Designing a minibinder for a DUF397 domain-containing protein

The target is a DUF397 domain-containing protein from Actinomycetes.

Target sequence: MMSPNRPELTAFTNWHKATVSADDNACVEVATDATGWTAVRDSTDPTGPVLMFTPKEWSAFLDGARKGEFNL

Starting binder sequence: GIEELARLLERRVRERESYESIERVIRRIAREPRRFEHVFPGEVAEIRFVLKVLLSAVGSGDDEQARNALALLRQLLARHRRGVRRYLRAVASQ

Predicted structure:
């Protein structure tokens, strides 16, 4: 089954602060659309660049971060 | 520094350089994690996440995501840099 094209930005309406590392210095917001995509943006710039992930991509990034696979 | 690496990554993404070339730059950043954390306390996790997104997007040929990840990375670096400058200025005036 093929993934759909990226949703329109207006499909993301439930923006809330989150950290990808679970620390208290949240600098990004996340939102989901009706089909399960996750969007991420700078919490101080709602008009700025937005990253979008399928549910599978988002789950993979969270799993990799927990396991330390992307230690920089 | 980190700003120089961000500019290098932006140029290589804009010029559609190979995944291998961009990965080499990412690996250099990864070899100096304490220098990275020294410059960007408190935002290192978000910066690392966006770097992972950039690497994945370049590897899959997702040019739109790569451009957005690089733009977000530049925003985070700029914000963090201003905070560090403000802190150092405050310390110097004591």

Every structure and every shift in binding described here comes from computation, with nothing measured in a laboratory.

1. What does E64Y do in the binder's fourth helix, where Glu64 only grazes the target's Arg6? It brings a predicted gain, and the variant becomes the current lead. Tyr64 lies against the target's Arg6 and Met52 and hydrogen-bonds to the backbone of Val50. A broad ring with a polar tip probably suits this spot because it can cover surface and reach the backbone at once.

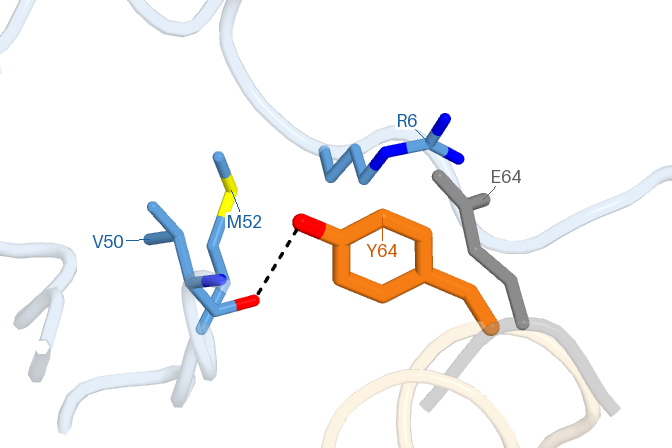
E64Y, with the old side chain in gray, the new one in orange and the target's Arg6, Val50 and Met52 in blue. In every panel, a dashed line is a polar contact in that particular model; the text counts only contacts that most of the models share.

2. How about R27K, in the second helix, where the binder's Arg27 brushes the target's Leu72? The score is about level, so the current lead stays. Lys27 has no lasting contact with the target. The charge is preserved, and there was apparently little contact to lose.

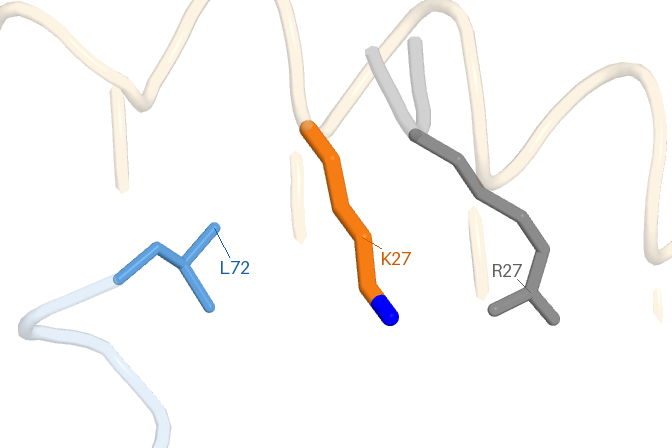
R27K beside the target's Leu72.

3. What happens with E46F in the third helix, where Glu46 rests on the target's Cys27 and Val28 and hydrogen-bonds to the Cys27 backbone? This variant is expected to be a stronger binder and takes over as the current lead. Phe46 gives up the hydrogen bond but packs against the target's Cys27, Val28 and Asp42. The ring likely fits this partly nonpolar patch better, and it also removes a negative charge from the neighborhood of Asp42.

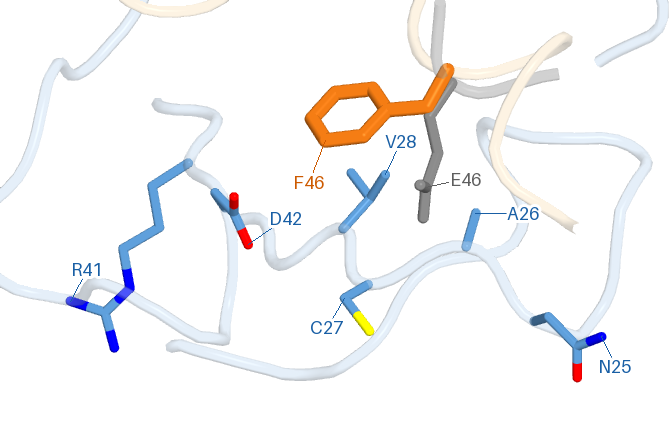
E46F with the target's Cys27, Val28 and Asp42.

4. Where does Y64E/Q65N/Q75S take the fourth helix? Tyr64 contacts the target's Arg6, Met52 and Val50; Gln65 touches its Leu51 and bonds to the Met52 backbone; Gln75 bonds to its Asp42 and leans on Asp45. The result is a predicted loss, and the edits are dropped. Glu64 forms a salt bridge with the target's Arg6, while the binder's Asp62 loses its own. Asn65 bonds to Arg6 and the Met52 backbone, and Ser75 makes no steady contact. Lost packing may outweigh the new polar contacts, though this variant cannot apportion the blame.

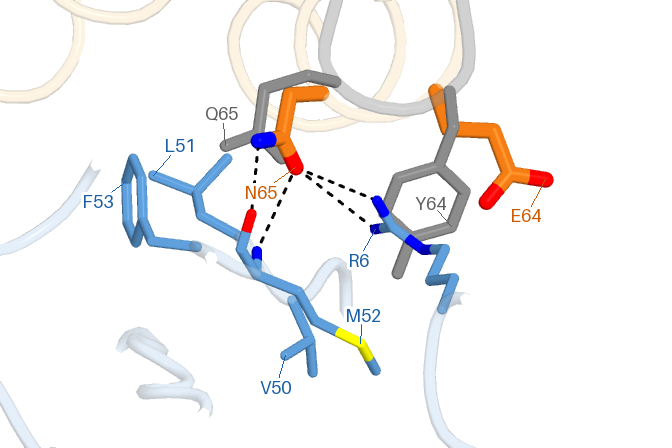
Y64E and Q65N near the target's Arg6, Val50, Leu51 and Met52.

5. What should we expect of A45L/N68K/L76M? The binder's Ala45 sits against the target's Ser21, Asn68 lies on its Pro49 and Val50, and Leu76 skims its Asp42. The variant is far inferior by the score and is set aside. No reliable bound arrangement emerges, so the new contacts are unknown. Longer side chains at 45 or 68 might crowd the interface, but the edits cannot be separated.

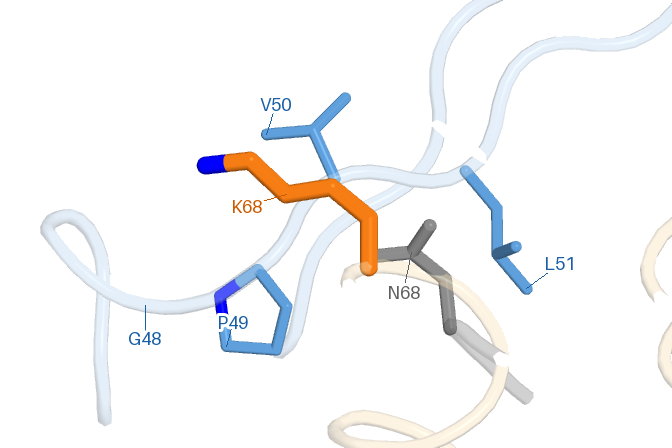
N68K near the target's Pro49, Val50 and Leu51.

6. What does Q65N do alone, given that Gln65 touches the target's Leu51 and hydrogen-bonds to the backbone of Met52? Predicted binding hardly moves, and the current lead is kept. Asn65 lets go of Leu51 but retains the backbone bond, which suggests that the amide matters more than the length of its stalk.

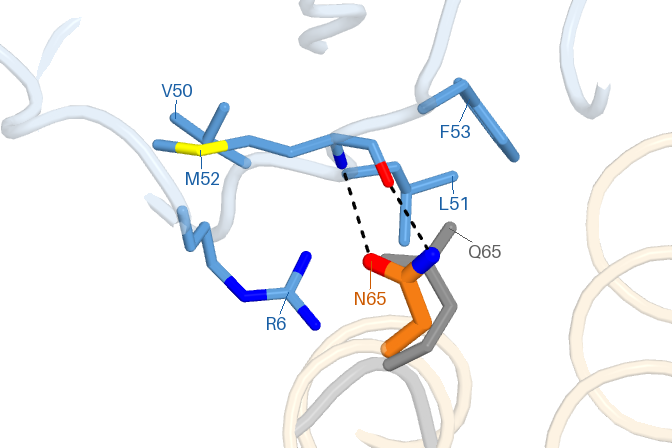
Q65N beside the target's Leu51 and Met52.

7. And K52Q, in the third helix, where Lys52 lies against the target's Phe70? A large loss is predicted, and the edit is discarded. The variant cannot be placed on the target with confidence. Lysine's run of methylene groups may cover the aromatic ring in a way that a shorter, amide-tipped side chain cannot, but that is conjecture.

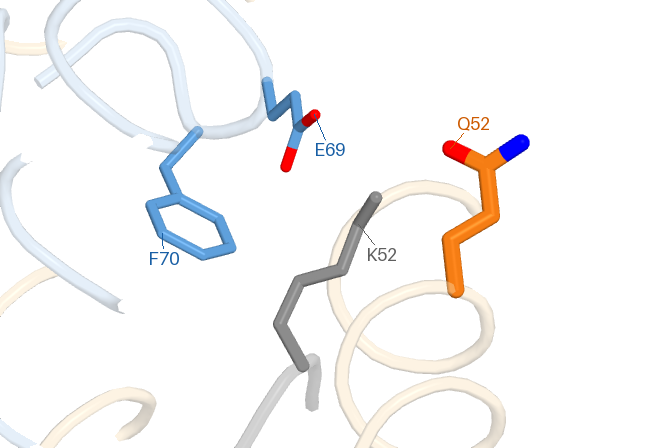
K52Q near the target's Glu69 and Phe70, with the variant laid onto the earlier design's pose.

8. How does V53A/Y64F/N68L fare? The binder's Val53 nestles among the target's Leu51, Phe53 and Phe61; Tyr64 covers its Arg6 and Met52 and bonds to the Val50 backbone; Asn68 rests on its Pro49 and Val50. We get what is expected to be a much weaker binder, and the current lead stands. Its docking is uncertain. Alanine could leave a hollow in the hydrophobic patch, and phenylalanine lacks tyrosine's hydrogen-bonding hydroxyl, but no edit is tested alone here.

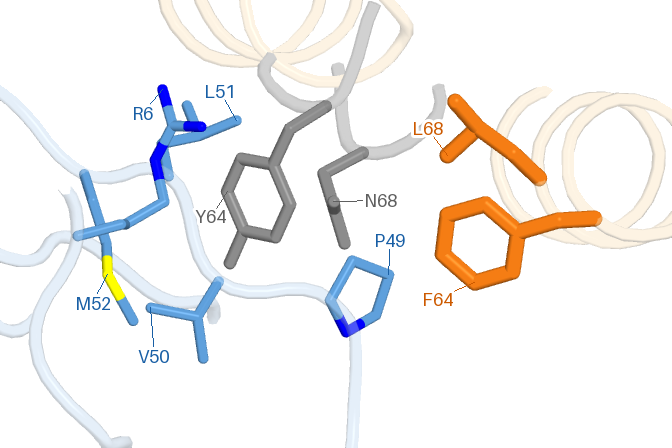
Y64F and N68L near the target's Arg6, Pro49, Val50 and Met52, with the variant laid onto the earlier design's pose.

9. What follows from F46W, where the binder's Phe46 packs against the target's Cys27, Val28 and Asp42? The predicted loss is large, so phenylalanine stays. No dependable pose is found for the tryptophan variant. Since phenylalanine outscores both glutamate and tryptophan, the site plausibly welcomes a single ring but lacks room for a fused pair.

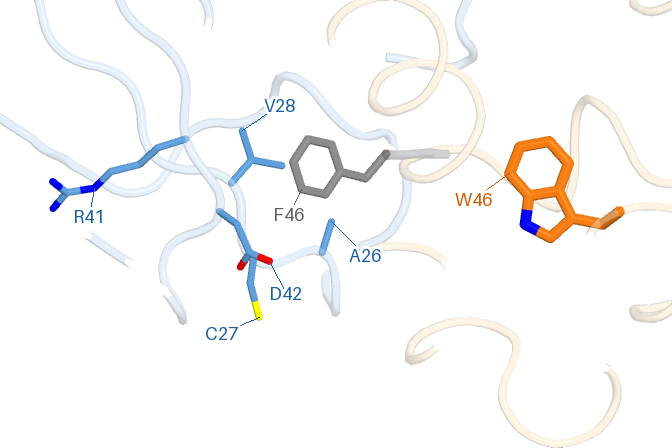
F46W near the target's Cys27, Val28 and Asp42, with the variant laid onto the earlier design's pose.

10. What comes of E43L/F49M/K52E, all in the third helix? Glu43 just reaches the target's Asp23, Phe49 sits among its Val20, Phe53, Trp58 and Phe61, and Lys52 lies on its Phe70. By the score this variant is much inferior, and it goes no further. Leu43 meets the target's Ala26 and Glu52 still touches Phe70, while Met49 contacts Val40 and Phe61 but misses Phe53 and Trp58. Thinner packing in that aromatic cluster is one possible cause, and the charge reversal near the target's Glu69 is another.

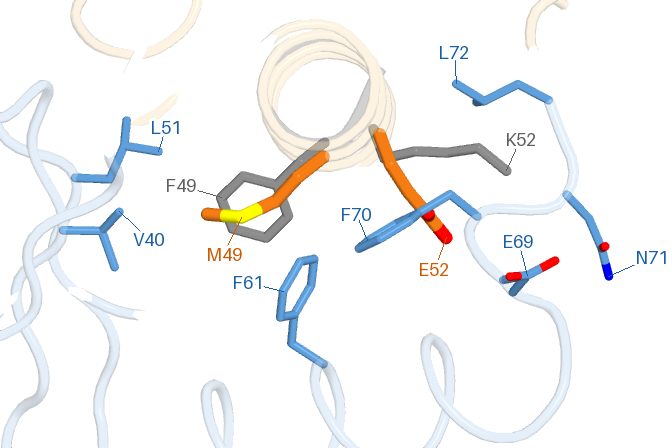
F49M and K52E near the target's Val40, Phe61, Glu69 and Phe70.

11. What about Q65M/A71G/R79Y, along the fourth helix? Gln65 contacts the target's Leu51 and the Met52 backbone, Ala71 touches its Pro49, and Arg79 makes a salt bridge to its Asp42 and a hydrogen bond to Thr44. A much weaker binder is expected, and none of the edits is kept. The pose is too uncertain to read. Losing the amide, loosening the helix with glycine and removing the positive charge could each contribute.

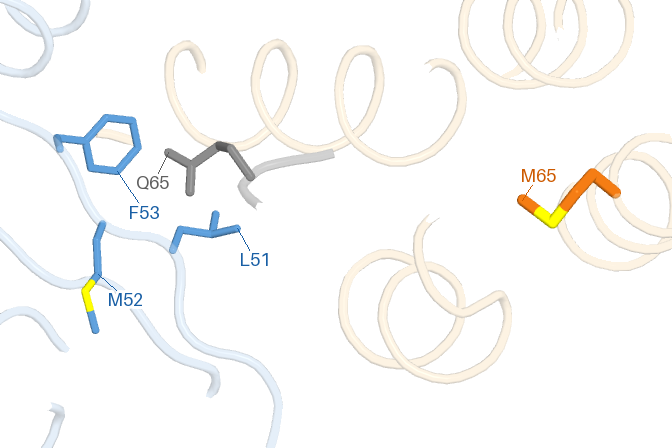
Q65M near the target's Leu51, Met52 and Phe53, with the variant laid onto the earlier design's pose.

12. How does Q65F compare, with a ring replacing the glutamine that touches the target's Leu51 and bonds to the Met52 backbone? It gives a large predicted loss, leaving the current lead in place. Again there is no trustworthy pose. Glutamine and asparagine can both hydrogen-bond to this strand, whereas phenylalanine cannot and may also be too bulky. The same missing bond could have hurt the methionine variant.

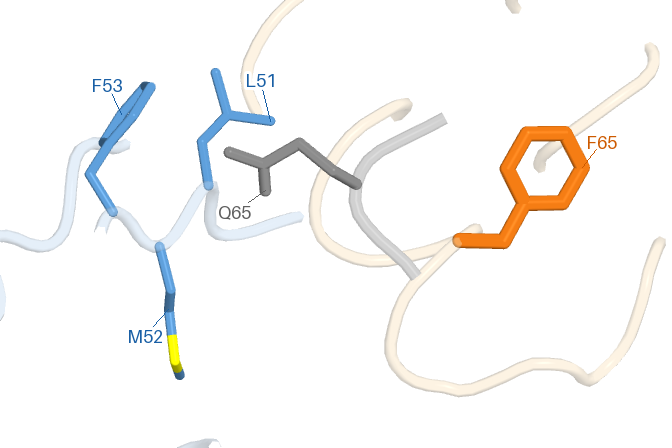
Q65F near the target's Leu51, Met52 and Phe53, with the variant laid onto the earlier design's pose.

13. What is the effect of R48L/F49Y/D62E? The binder's Arg48 grazes the target's Phe70 and Asn71, Phe49 fills the cluster around its Trp58, and Asp62, in a loop, pairs with its Arg6 while lying near the like-charged Glu57. The variant is far inferior by the score and is abandoned. With no convincing complex to inspect, the cause stays open. Burying a hydroxyl among nonpolar side chains at position 49 is one candidate.

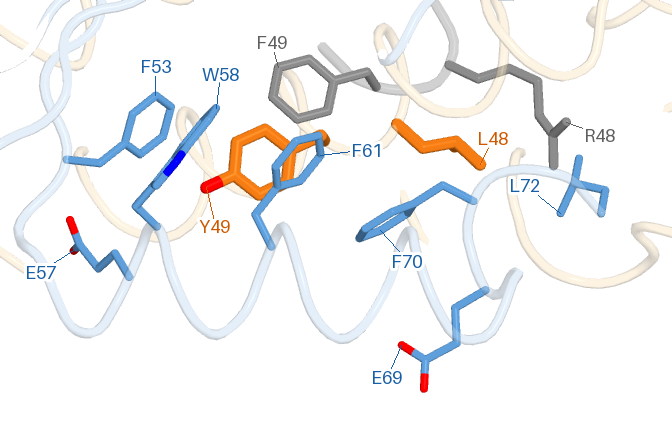
R48L and F49Y near the target's Phe53, Trp58, Phe61 and Phe70.

14. What does Y64E do by itself, removing the tyrosine that lies on the target's Arg6 and Met52 and bonds to the Val50 backbone? It is expected to make a weaker binder, so Tyr64 remains. Glu64 forms a salt bridge with Arg6 but loses the other contacts. An exposed ion pair seems to be worth less here than the ring's packing and hydrogen bond, and this edit could account for the loss in variant 4.

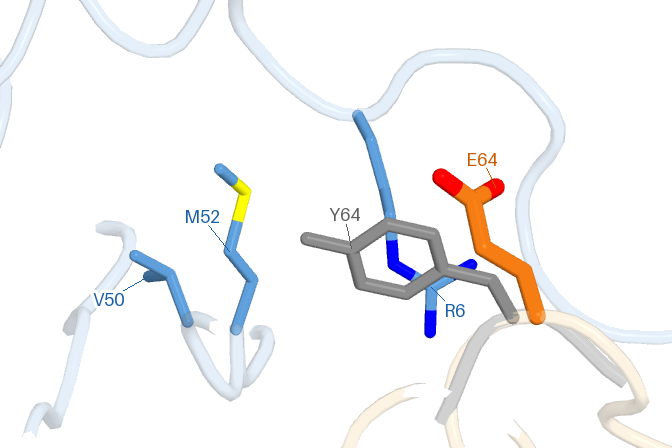
Y64E with the target's Arg6, Val50 and Met52.

15. What if A45G removes the methyl group that the binder's third helix sets against the target's Ser21? The prediction is essentially unchanged, and the edit is not adopted. Gly45 only skims the target's Val20, Ser21 and Asp24, while the backbone of the binder's Phe46 gains a hydrogen bond to Asp24. The methyl may count for little, or the new bond may offset its loss.

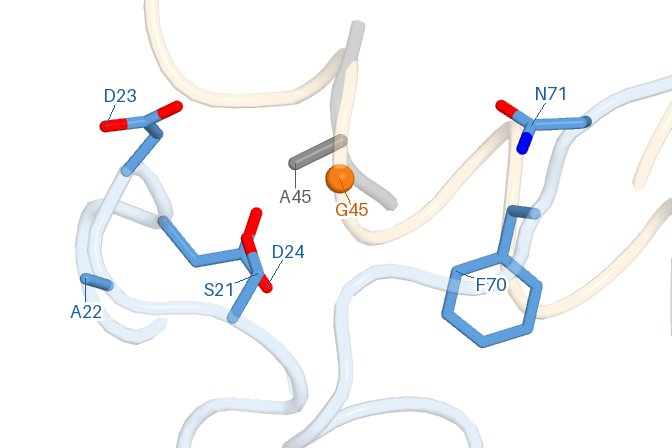
A45G beside the target's Ser21, Asp23 and Asp24.

16. How does P33A/K52I/Q65N turn out? Pro33, in the second helix, has no steady target contact; Lys52 lies on the target's Phe70; Gln65 touches its Leu51 and the Met52 backbone. There is a predicted gain, and all three edits enter the current lead. Ile52 packs against the target's Phe61, Phe70 and Leu72, Asn65 keeps the backbone bond, and Ala33 stays clear of the target. The binder's Ile26 and Arg27 now rest on the target's Leu72, and Arg27 bonds to the Asn71 backbone, although the binder's Gln75 loses contacts. Isoleucine's fit to a hydrophobic patch is an attractive explanation, as Q65N alone made little difference. Yet replacing proline could also settle the second helix, so the credit cannot be assigned.

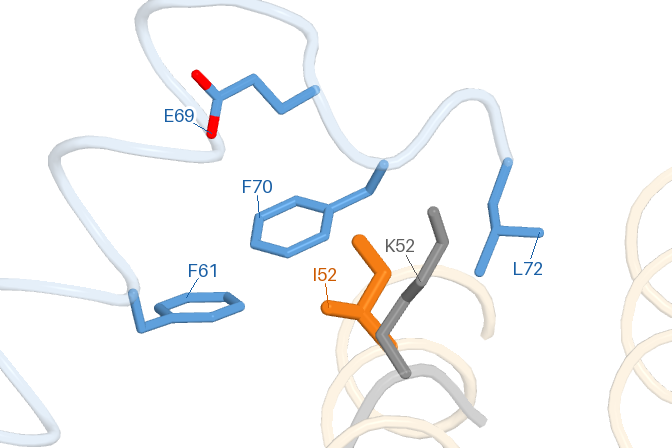
K52I with the target's Phe61, Phe70 and Leu72.

17. What does L76M do alone in the fourth helix, where Leu76 skims the target's Asp42? The score stays roughly where it was, as does the current lead. Met76 makes the same glancing contact, so this position probably matters little to the interface. That points, tentatively, to the other edits in variant 5.

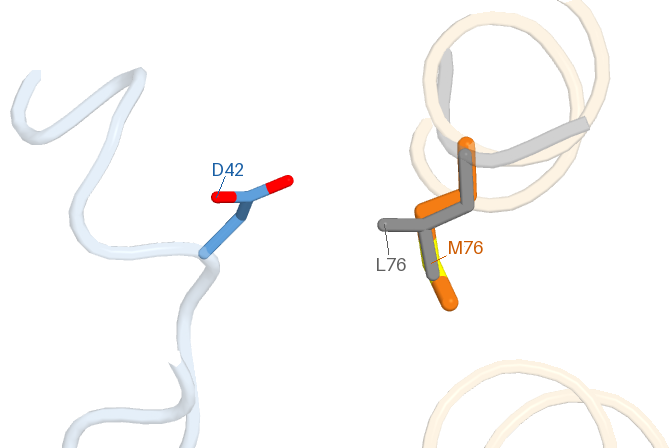
L76M beside the target's Asp42.

18. And E43N, where the binder's Glu43 now leans on the target's Asn25? Neither gain nor loss is predicted, and glutamate is retained. Asn43 makes a backbone hydrogen bond to the target's Asp24, while the binder's Pro41 slips off Asp23. This loop of the target seems to accept alternative contacts of similar worth.

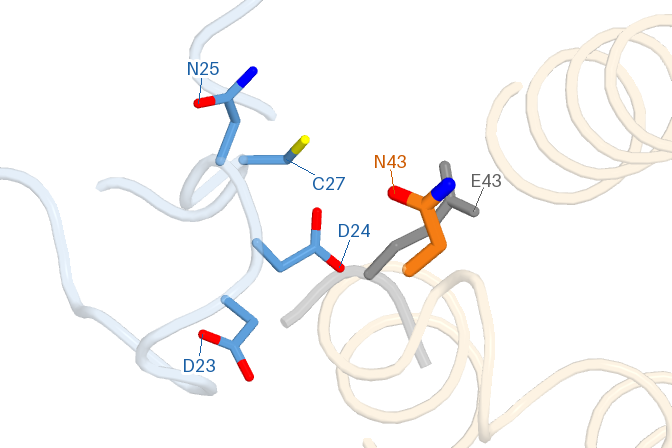
E43N near the target's Asp23, Asp24 and Asn25.

19. What happens with R79Q, when the binder's Arg79 holds a salt bridge to the target's Asp42 and a hydrogen bond to Thr44? The variant is on a par by the score, and the current lead is unchanged. Gln79 loses both interactions and merely brushes the target's Asn25 and Ala26, while the backbones of the binder's Gly42 and Glu43 bond to the target's Asp24. Either the salt bridge adds little or the rearrangement compensates.

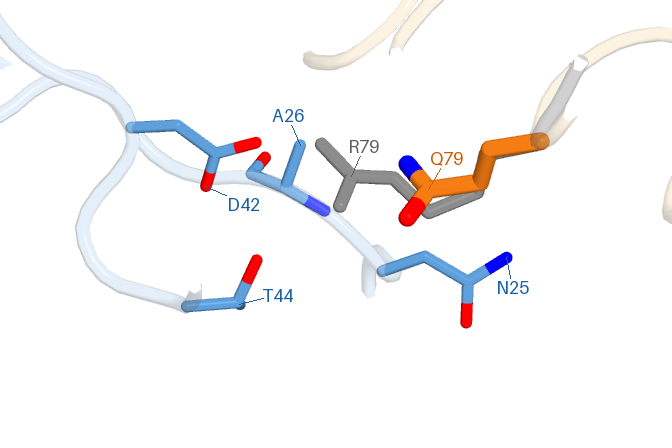
R79Q near the target's Asn25, Ala26, Asp42 and Thr44.

The best design overall is variant 16, which carries P33A/E46F/K52I/E64Y/Q65N. It is expected to be a much stronger binder than the starting design, and its interface is predicted with confidence.

Final binder sequence: GIEELARLLERRVRERESYESIERVIRRIAREARRFEHVFPGEVAFIRFVLIVLLSAVGSGDDYNARNALALLRQLLARHRRGVRRYLRAVASQ

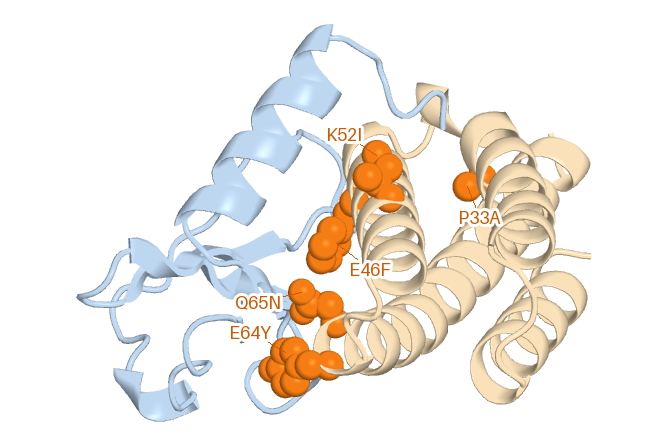
The final complex, with the target in pale blue, the binder in pale orange and the side chains that differ from the start as orange spheres.

So what does this target want? The predictions favor a nonpolar face on the binder's third helix: Phe46 against the target's Cys27 and Val28, Phe49 among its Val40, Phe53, Trp58 and Phe61, Ile52 against its Phe61, Phe70 and Leu72, and Val53 on its Leu51 and Phe53. The evidence is direct for Phe46, while Phe49, Ile52 and Val53 are supported only by their contacts and by combined edits.

On the fourth helix, they favor side chains that hydrogen-bond to the target's backbone: tyrosine at 64, which also covers the target's Arg6 and Met52, and asparagine or glutamine at 65. Binder positions 27, 43, 45, 76 and 79 each tolerate the one substitution tried there alone.

The predictions argue against tryptophan at binder position 46, glutamine at 52, glutamate at 64 and phenylalanine at 65. Overall, they reward well-sized packing and hydrogen bonds to the target's backbone more than the salt bridges tested.